The site on this TfoX domain protein from Hyphomicrobiales posed a mixed chemical problem. Aromatic and methionine side chains lay among lysines, arginines and backbone groups, so a binder had to cover greasy surface while accommodating its polar neighbours.

Target sequence: MAVSPQFRPHVVDLLMPLGPIDTKRMFGGLSVRCAGRHFAVVIDDTLYLTSDEALRAELMARGGSVFTYAKRDRIVEAPRLVSVVEDLLEDPEALLPFARRSLEFATSGPGAVRPRSPRASA

Starting nanobody: EVQLVESGGGLVQPGGSLTLSCAASGSIQIMDIMAWYRQAPGKKRELVAGISDDGKTEYMDSVKGRFTISRDNAKNSVYLQMNSLRAEDTAVYYCAAFSYAEAIYNYWGQGTLVTVSS

Predicted starting complex, target first:
């Protein structure tokens, strides 16, 4: 697992119009956050946007792919993670509406659940 | 549902050892990654070690060679063996689980305190 030194700053610069963008190391890559709220990942120098069904269809129509990984003896899909193709990475005007929808899906709405560190009694 | 419960924290002298355990209720098989994070007072939470369901591991640089993460899917558990402990390892340690299908960290434990003090 690696993220090249040039790719991370490129992603941050590209997404900065959404708000304050930062990244945090996670297993396998980087969590991409806006105002501290996770909405995307970078895995092996590929940006994946957290996507609902409609956003996934539009990103795939632009050439994006659902993230896949090997699990034991089979390939498994993660349909909420859809890649941003190079054409979109070179076209911020086209990308930013998709990225804003990803942020909205990931941080609000009934299908978006944010992990937390609860201190529930028990 | 999945709940994560950490145990094994405590007070230990520099150079000592501790084993942290994280027991999961529910099906650990849906968790692609199990990980340990830590948060020292006044610091940001940071990834310490992670392990995938096929056994691949990652460690932060400062703990490589001293800490070992392992998982036992039959016991629904993940472990962190911490050797050669240093004062800077003092923190609350959190067990976490992540599913690629959900694309976010969804499950966290309540934390267990590790204090390394001479």
């Amino acid at each position: 697992m690696a993220v090249s030194p040039q790719f991370r700053p490129h992603v941050v610069d590209l997404l900065m119009p959404l708000g304050p963008i930062d990244t945090k190391r996670m297993f396998g890559g980087l969590s991409v956050r806006c105002a501290g709220r996770h909405f995307a990942v970078v895995i092996d120098d590929t940006l994946y946007l957290t996507s609902d069904e409609a956003l996934r269809a539009e990103l795939m129509a632009r050439g994006g792919s659902v993230f896949t990984y090997a699990k034991r003896d089979r390939i498994v899909e993660a349909p909420r993670l859809v890649s941003v193709v190079e054409d979109l990475l070179e076209d911020p005007e086209a990308l930013l509406p998709f990225a804003r929808r990803s942020l909205e899906f990931a941080t609000s709405g009934p299908g978006a659940v944010r992990p937390r560190s609860p201190r529930a009694s028990a | 549902e999945v709940q994560l419960v950490e145990s094994g924290g405590g007070l230990v002298q520099p150079g000592g050892s501790l084993t942290l355990s994280c027991a999961a209720s529910g099906s650990i098989q849906i968790m692609d990654i199990m990980a340990w994070y830590r948060q020292a007072p006044g610091k940001k939470r940071e990834l310490v070690a992670g392990i995938s369901d096929d056994g691949k591991t990652e460690y932060m640089d400062s703990v490589k060679g001293r800490f070992t993460i392992s998982r036992d899917n039959a016991k629904n558990s993940v472990y962190l063996q911490m050797n050669s402990l240093r004062a800077e390892d003092t923190a609350v340690y959190y067990c976490a689980a992540f599913s690629y299908a959900e694309a976010i960290y969804n499950y966290w434990g309540q934390g267990t305190l590790v204090t390394v003090s001479s």

Nothing was tested at the bench: all structures and effects on binding were a model's predictions. Residues were numbered sequentially along each chain, without an antibody scheme. Each design was made by mutating the template, the best nanobody so far, in its binding loops (CDR1, CDR2 and CDR3).

## Design 1: position 101

Mutating alanine 101 to glutamine gave a much stronger predicted binder. In CDR3, the alanine had only grazed target Arg80, whereas the longer glutamine hydrogen-bonded to target Tyr69 and the Glu77 backbone. Its amide probably reached polar partners that a methyl group could not satisfy. This became the template.

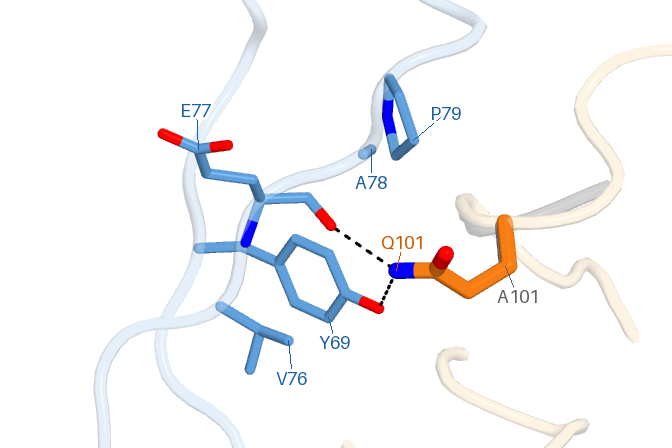
Alanine 101 (gray, old) to glutamine (orange, new), with target residues including Tyr69 and Glu77 in blue. Throughout, dashed lines are the polar contacts of just the one model drawn; the text follows the consensus of the predictions, so the two can differ.

## Design 2: position 106

With asparagine 106 changed to phenylalanine, the binder was predicted to outperform the template. This CDR3 asparagine had merely brushed target Arg116, but the ring settled against target Met26, Ser31 and His38. Methionine and histidine both make good partners for an aromatic face, which plausibly explained the gain. The mutation was kept.

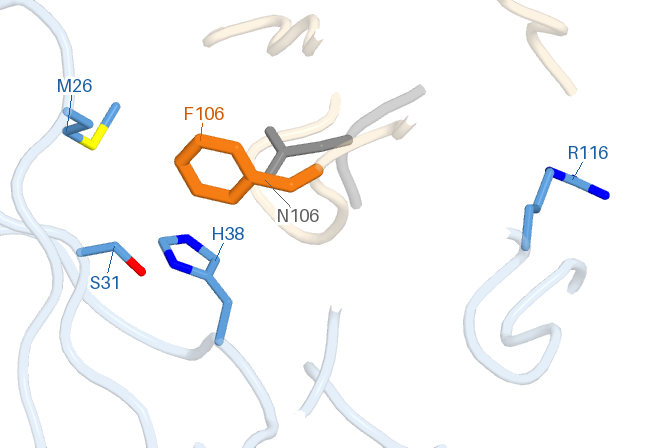
Asparagine 106 to phenylalanine, with target Met26, Ser31, His38 and Arg116.

## Design 3: position 103

Predicted binding was impaired by mutating alanine 103 to valine in CDR3. Alanine had rested on target Leu81 and made a backbone hydrogen bond to target His38. Valine exchanged these for contact with target Thr50, suggesting that its branched side chain unseated the loop. Alanine stayed.

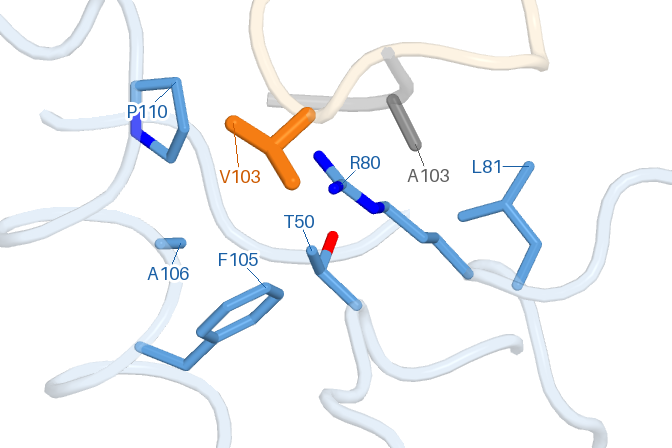
Alanine 103 to valine, with target Thr50, Arg80 and Leu81.

## Design 4: positions 101 and 106

Changing glutamine 101 to arginine and phenylalanine 106 to isoleucine left a much weaker predicted binder. Arginine lost the glutamine's hydrogen bonds and only skimmed target Glu77, Ala78 and Arg80. Isoleucine found no lasting contact to replace the ring's packing. Either loss could have dominated, and neither mutation was kept.

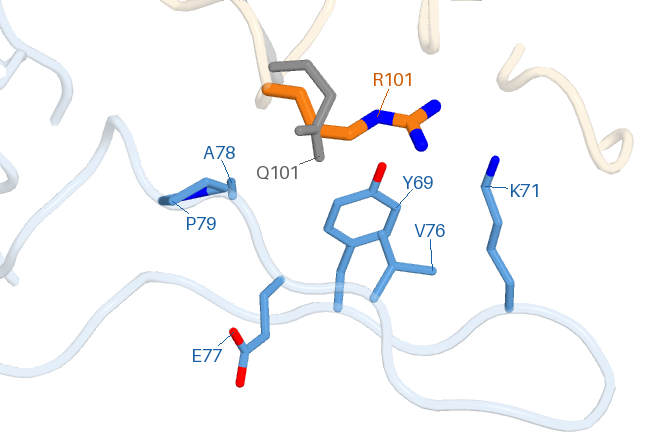
Glutamine 101 to arginine, with target Tyr69, Glu77 and Ala78.

## Design 5: positions 98 and 103

With phenylalanine 98 changed to isoleucine and alanine 103 to glycine, the binder was predicted to underperform the template. In CDR3, Phe98 had lain against target Met26 and His38, while isoleucine held neither. Glycine retained the backbone bond to target His38 but no longer reached Leu81. Thinner packing at either position could have been responsible, and the pair was dropped.

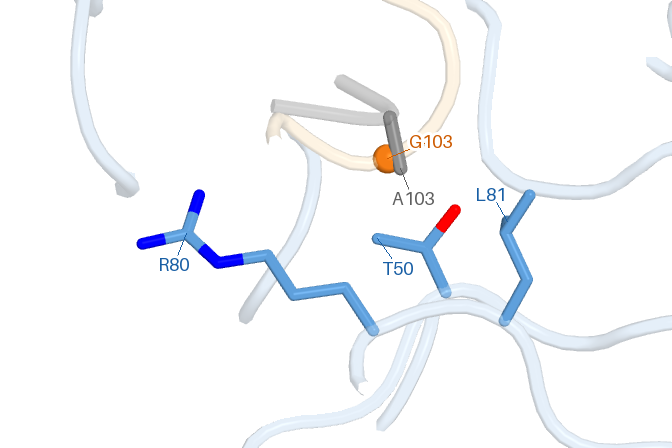
Alanine 103 to glycine, with target Thr50, Arg80 and Leu81.

## Design 6: position 104

Modelled binding was essentially preserved on mutating isoleucine 104 to glutamine. This CDR3 residue still leaned on target Phe105 and Ala106, and added hydrogen bonds to target Arg80 and the Phe105 backbone. Those bonds may only have repaid the cost of stripping water from the amide. The template kept isoleucine.

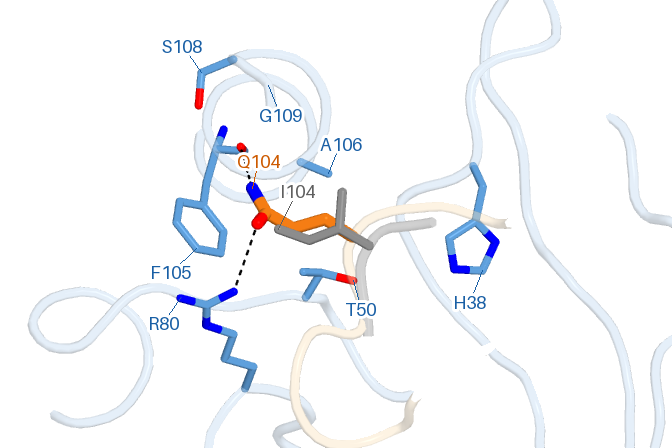
Isoleucine 104 to glutamine, with target Arg80, Phe105 and Ala106.

## Design 7: positions 33 and 102

Mutating isoleucine 33 to leucine and glutamate 102 to methionine produced a far weaker predicted binder. Leu33 in CDR1 still touched target Phe27, and Met102 in CDR3 kept the backbone bond to target Arg80. However, the binder shifted, and its Glu58 lost a hydrogen bond to the target's Gly28 backbone. The mutated residues' own contacts did not explain the decline. Both mutations were discarded.

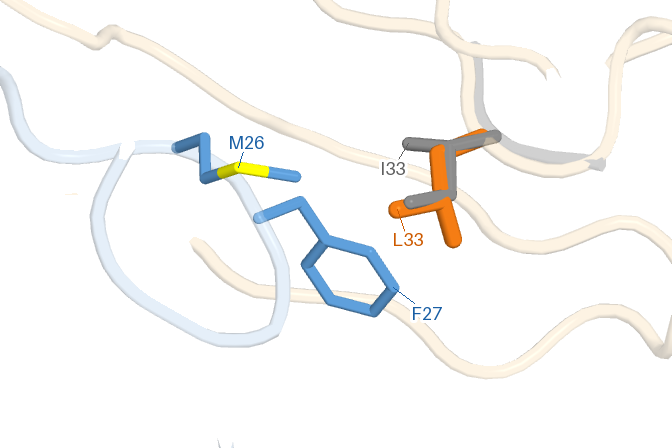
Isoleucine 33 to leucine, with target Met26 and Phe27.

## Design 8: position 101

With glutamine 101 changed to leucine, predicted binding fell below the template's. Leucine, similar in size but nonpolar, made only glancing contact where glutamine had hydrogen-bonded to target Tyr69 and Glu77. This suggested that the amide mattered beyond its bulk, and glutamine stayed.

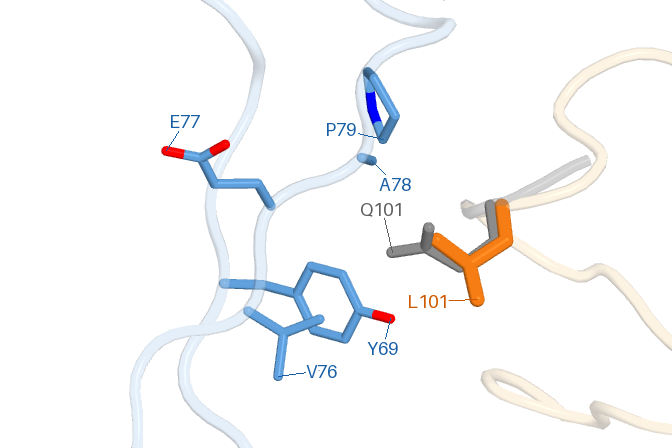
Glutamine 101 to leucine, with target Tyr69, Glu77 and Pro79.

## Design 9: positions 100 and 107

Computed binding was severely impaired by mutating tyrosine 100 to asparagine and tyrosine 107 to leucine, both in CDR3. Tyr100 had covered target Phe67, Tyr69 and Leu81, while Tyr107 had no stable target partner. The mutant could not be placed reliably on the target, so lost aromatic packing remained only a possible cause. The template stood.

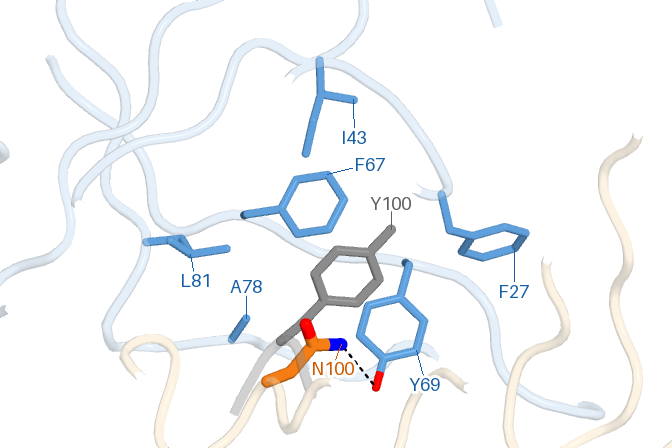
Tyrosine 100 to asparagine, with target Phe67, Tyr69 and Leu81.

## Design 10: position 50

Changing glycine 50 to valine in CDR2 made a much weaker predicted binder. Valine pressed on target Phe27, which glycine had scarcely reached, but the binder moved. Its framework Leu47 left target Met26, and its Glu58 lost the bond to target Gly28. The absence of a side chain had probably left room for the target's ring. Glycine was retained.

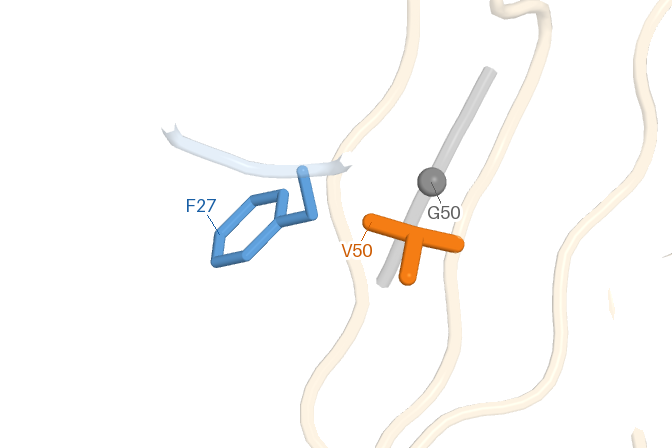
Glycine 50 to valine, with target Phe27.

## Design 11: position 107

With tyrosine 107 changed to arginine, the binder was predicted to fall far short of the template. Tyrosine had made no persistent target contact, and arginine only brushed target Val113, Arg114 and Pro115. Yet the binder repositioned, its Ile104 leaving target Phe105 and Ala106. The tyrosine may have supported the shape of CDR3, though the contacts could not establish this. The mutation was dropped.

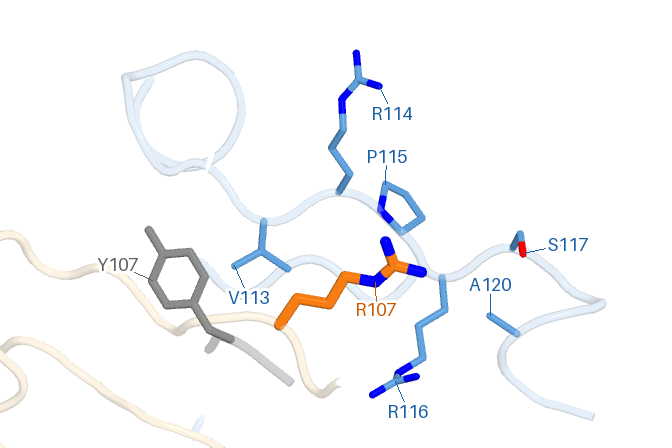
Tyrosine 107 to arginine, with the old binder overlaid on the new pose beside target Val113, Arg114 and Pro115.

## Design 12: positions 31 and 53

Predicted binding was improved by mutating methionine 31 to isoleucine in CDR1 and aspartate 53 to serine in CDR2. Methionine had lacked a steady partner, and isoleucine just grazed target Lys71. Serine gave up the aspartate's packing and salt bridge with that lysine, touching it and target Ala70 only lightly. Exposed salt bridges often contribute little, but these contacts did not explain the gain, and neither mutation could be credited alone. Both entered the template.

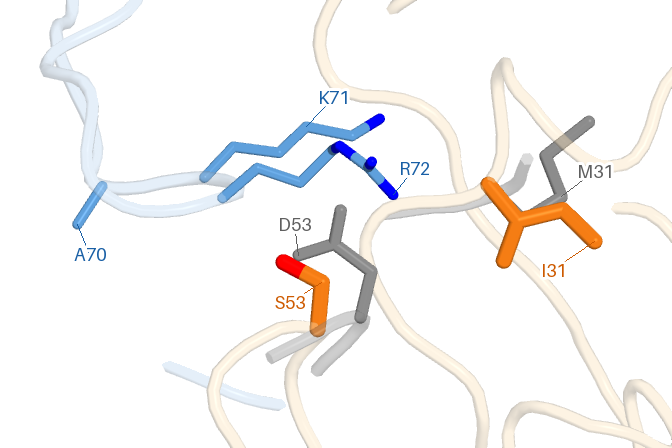
Methionine 31 to isoleucine and aspartate 53 to serine, with target Ala70, Lys71 and Arg72.

## Design 13: positions 53 and 104

Mutating serine 53 to aspartate and isoleucine 104 to glycine gave a weaker predicted binder. Aspartate lay against target Lys71 and formed a salt bridge with Arg72. Glycine, however, surrendered the isoleucine's packing against target Thr50, Phe105 and Ala106, and may also have loosened CDR3. Neither mutation was carried forward.

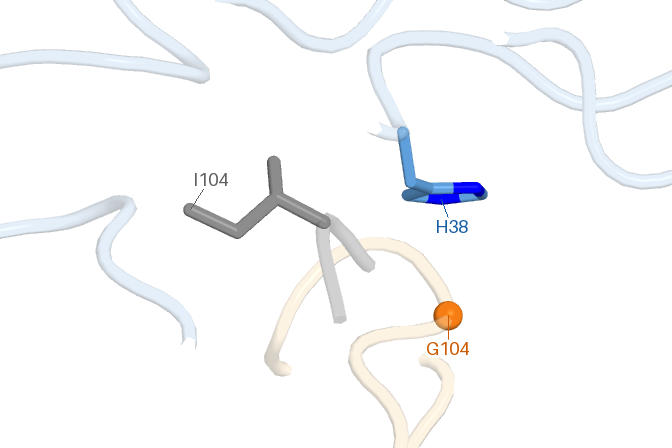
Isoleucine 104 to glycine, with the old binder overlaid on the new pose beside target His38.

## Design 14: positions 53 and 106

With serine 53 changed to aspartate and phenylalanine 106 to isoleucine, the binder trailed the template in predicted binding. Aspartate again paired with target Arg72, while isoleucine lost the ring's hold on target Met26 and His38. As in design 4, this fitted a preference for an aromatic residue at 106, although isoleucine was never tried there alone. The template was unchanged.

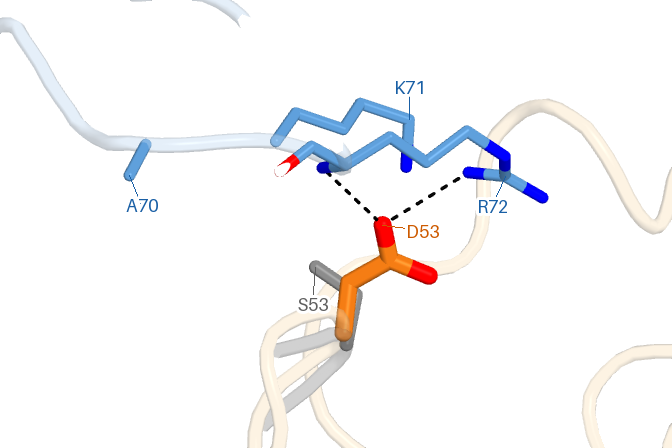
Serine 53 to aspartate, with target Ala70, Lys71 and Arg72.

## Design 15: positions 33 and 50

Modelled binding was greatly impaired by mutating isoleucine 33 to valine and glycine 50 to phenylalanine. Both new side chains met target Phe27, but binder Ser52 and Glu58 lost contact with it. Crowding at position 50 would fit design 10, though the valine could also have contributed. The pair was discarded.

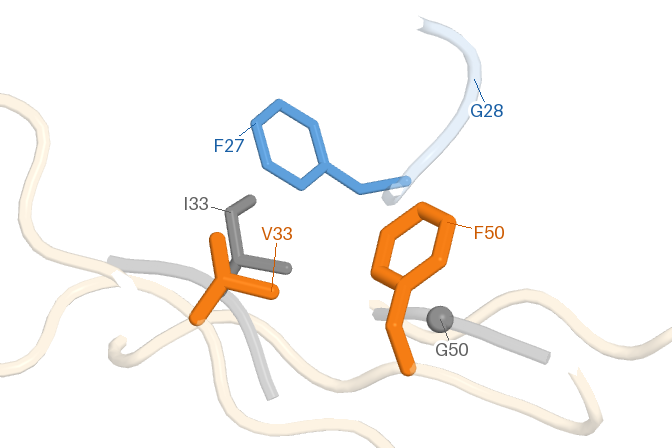
Isoleucine 33 to valine and glycine 50 to phenylalanine, with target Phe27 and Gly28.

## Design 16: positions 100 and 105

Changing tyrosine 100 to proline and tyrosine 105 to lysine, both in CDR3, left a weaker predicted binder. Proline still contacted target Phe67 and Tyr69 but missed Leu81. Binder Tyr105 had rested on target Arg114, whereas lysine hardly reached target Val113. Reduced packing, a constrained backbone or added positive charge near the arginine could each have mattered. Neither mutation was kept.

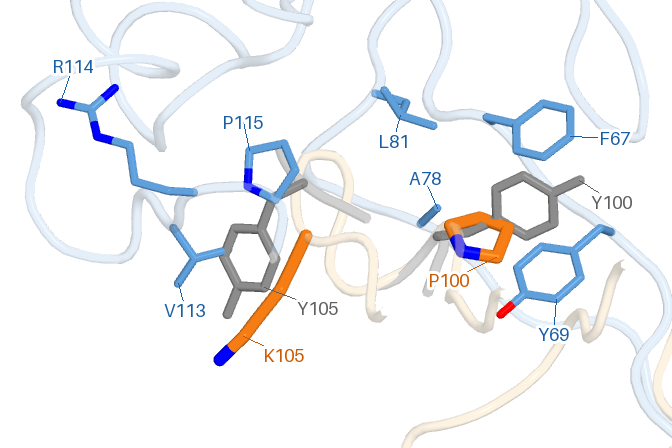
Tyrosine 100 to proline and tyrosine 105 to lysine, with target Phe67, Tyr69, Leu81, Val113 and Arg114.

## What the predictions favored

Design 12 was the best overall, with far better predicted binding than the start. It carried methionine 31 to isoleucine, aspartate 53 to serine, alanine 101 to glutamine and asparagine 106 to phenylalanine.

Final nanobody: EVQLVESGGGLVQPGGSLTLSCAASGSIQIIDIMAWYRQAPGKKRELVAGISSDGKTEYMDSVKGRFTISRDNAKNSVYLQMNSLRAEDTAVYYCAAFSYQEAIYFYWGQGTLVTVSS

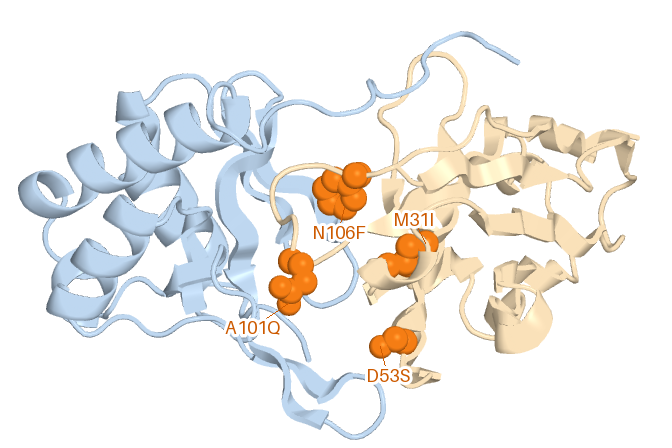
The final complex, with the target pale blue, the binder pale orange and side chains differing from the start as orange spheres.

The predictions placed much of the interface on CDR3. They favored aromatic residues at binder positions 98 and 106 around target Met26 and His38, and at 100 against target Phe67, Tyr69 and Leu81. The clearest evidence supported binder Phe106 and a glutamine at 101, whose amide could reach target Tyr69 and the Glu77 backbone. Binder position 103 suited a small alanine, while 104 accepted either isoleucine or glutamine against the target helix bearing Phe105 and Ala106.

Around target Phe27, the predictions favored keeping binder Gly50, with Ile33, Ser52 and Glu58 contacting the ring. Binder Ile31 and Ser53 were supported only as a pair. The changes to avoid were added bulk at binder positions 50 or 103, loss of the amide at 101, and replacement of the CDR3 aromatics, including Tyr107, which appeared to matter even without a steady target contact.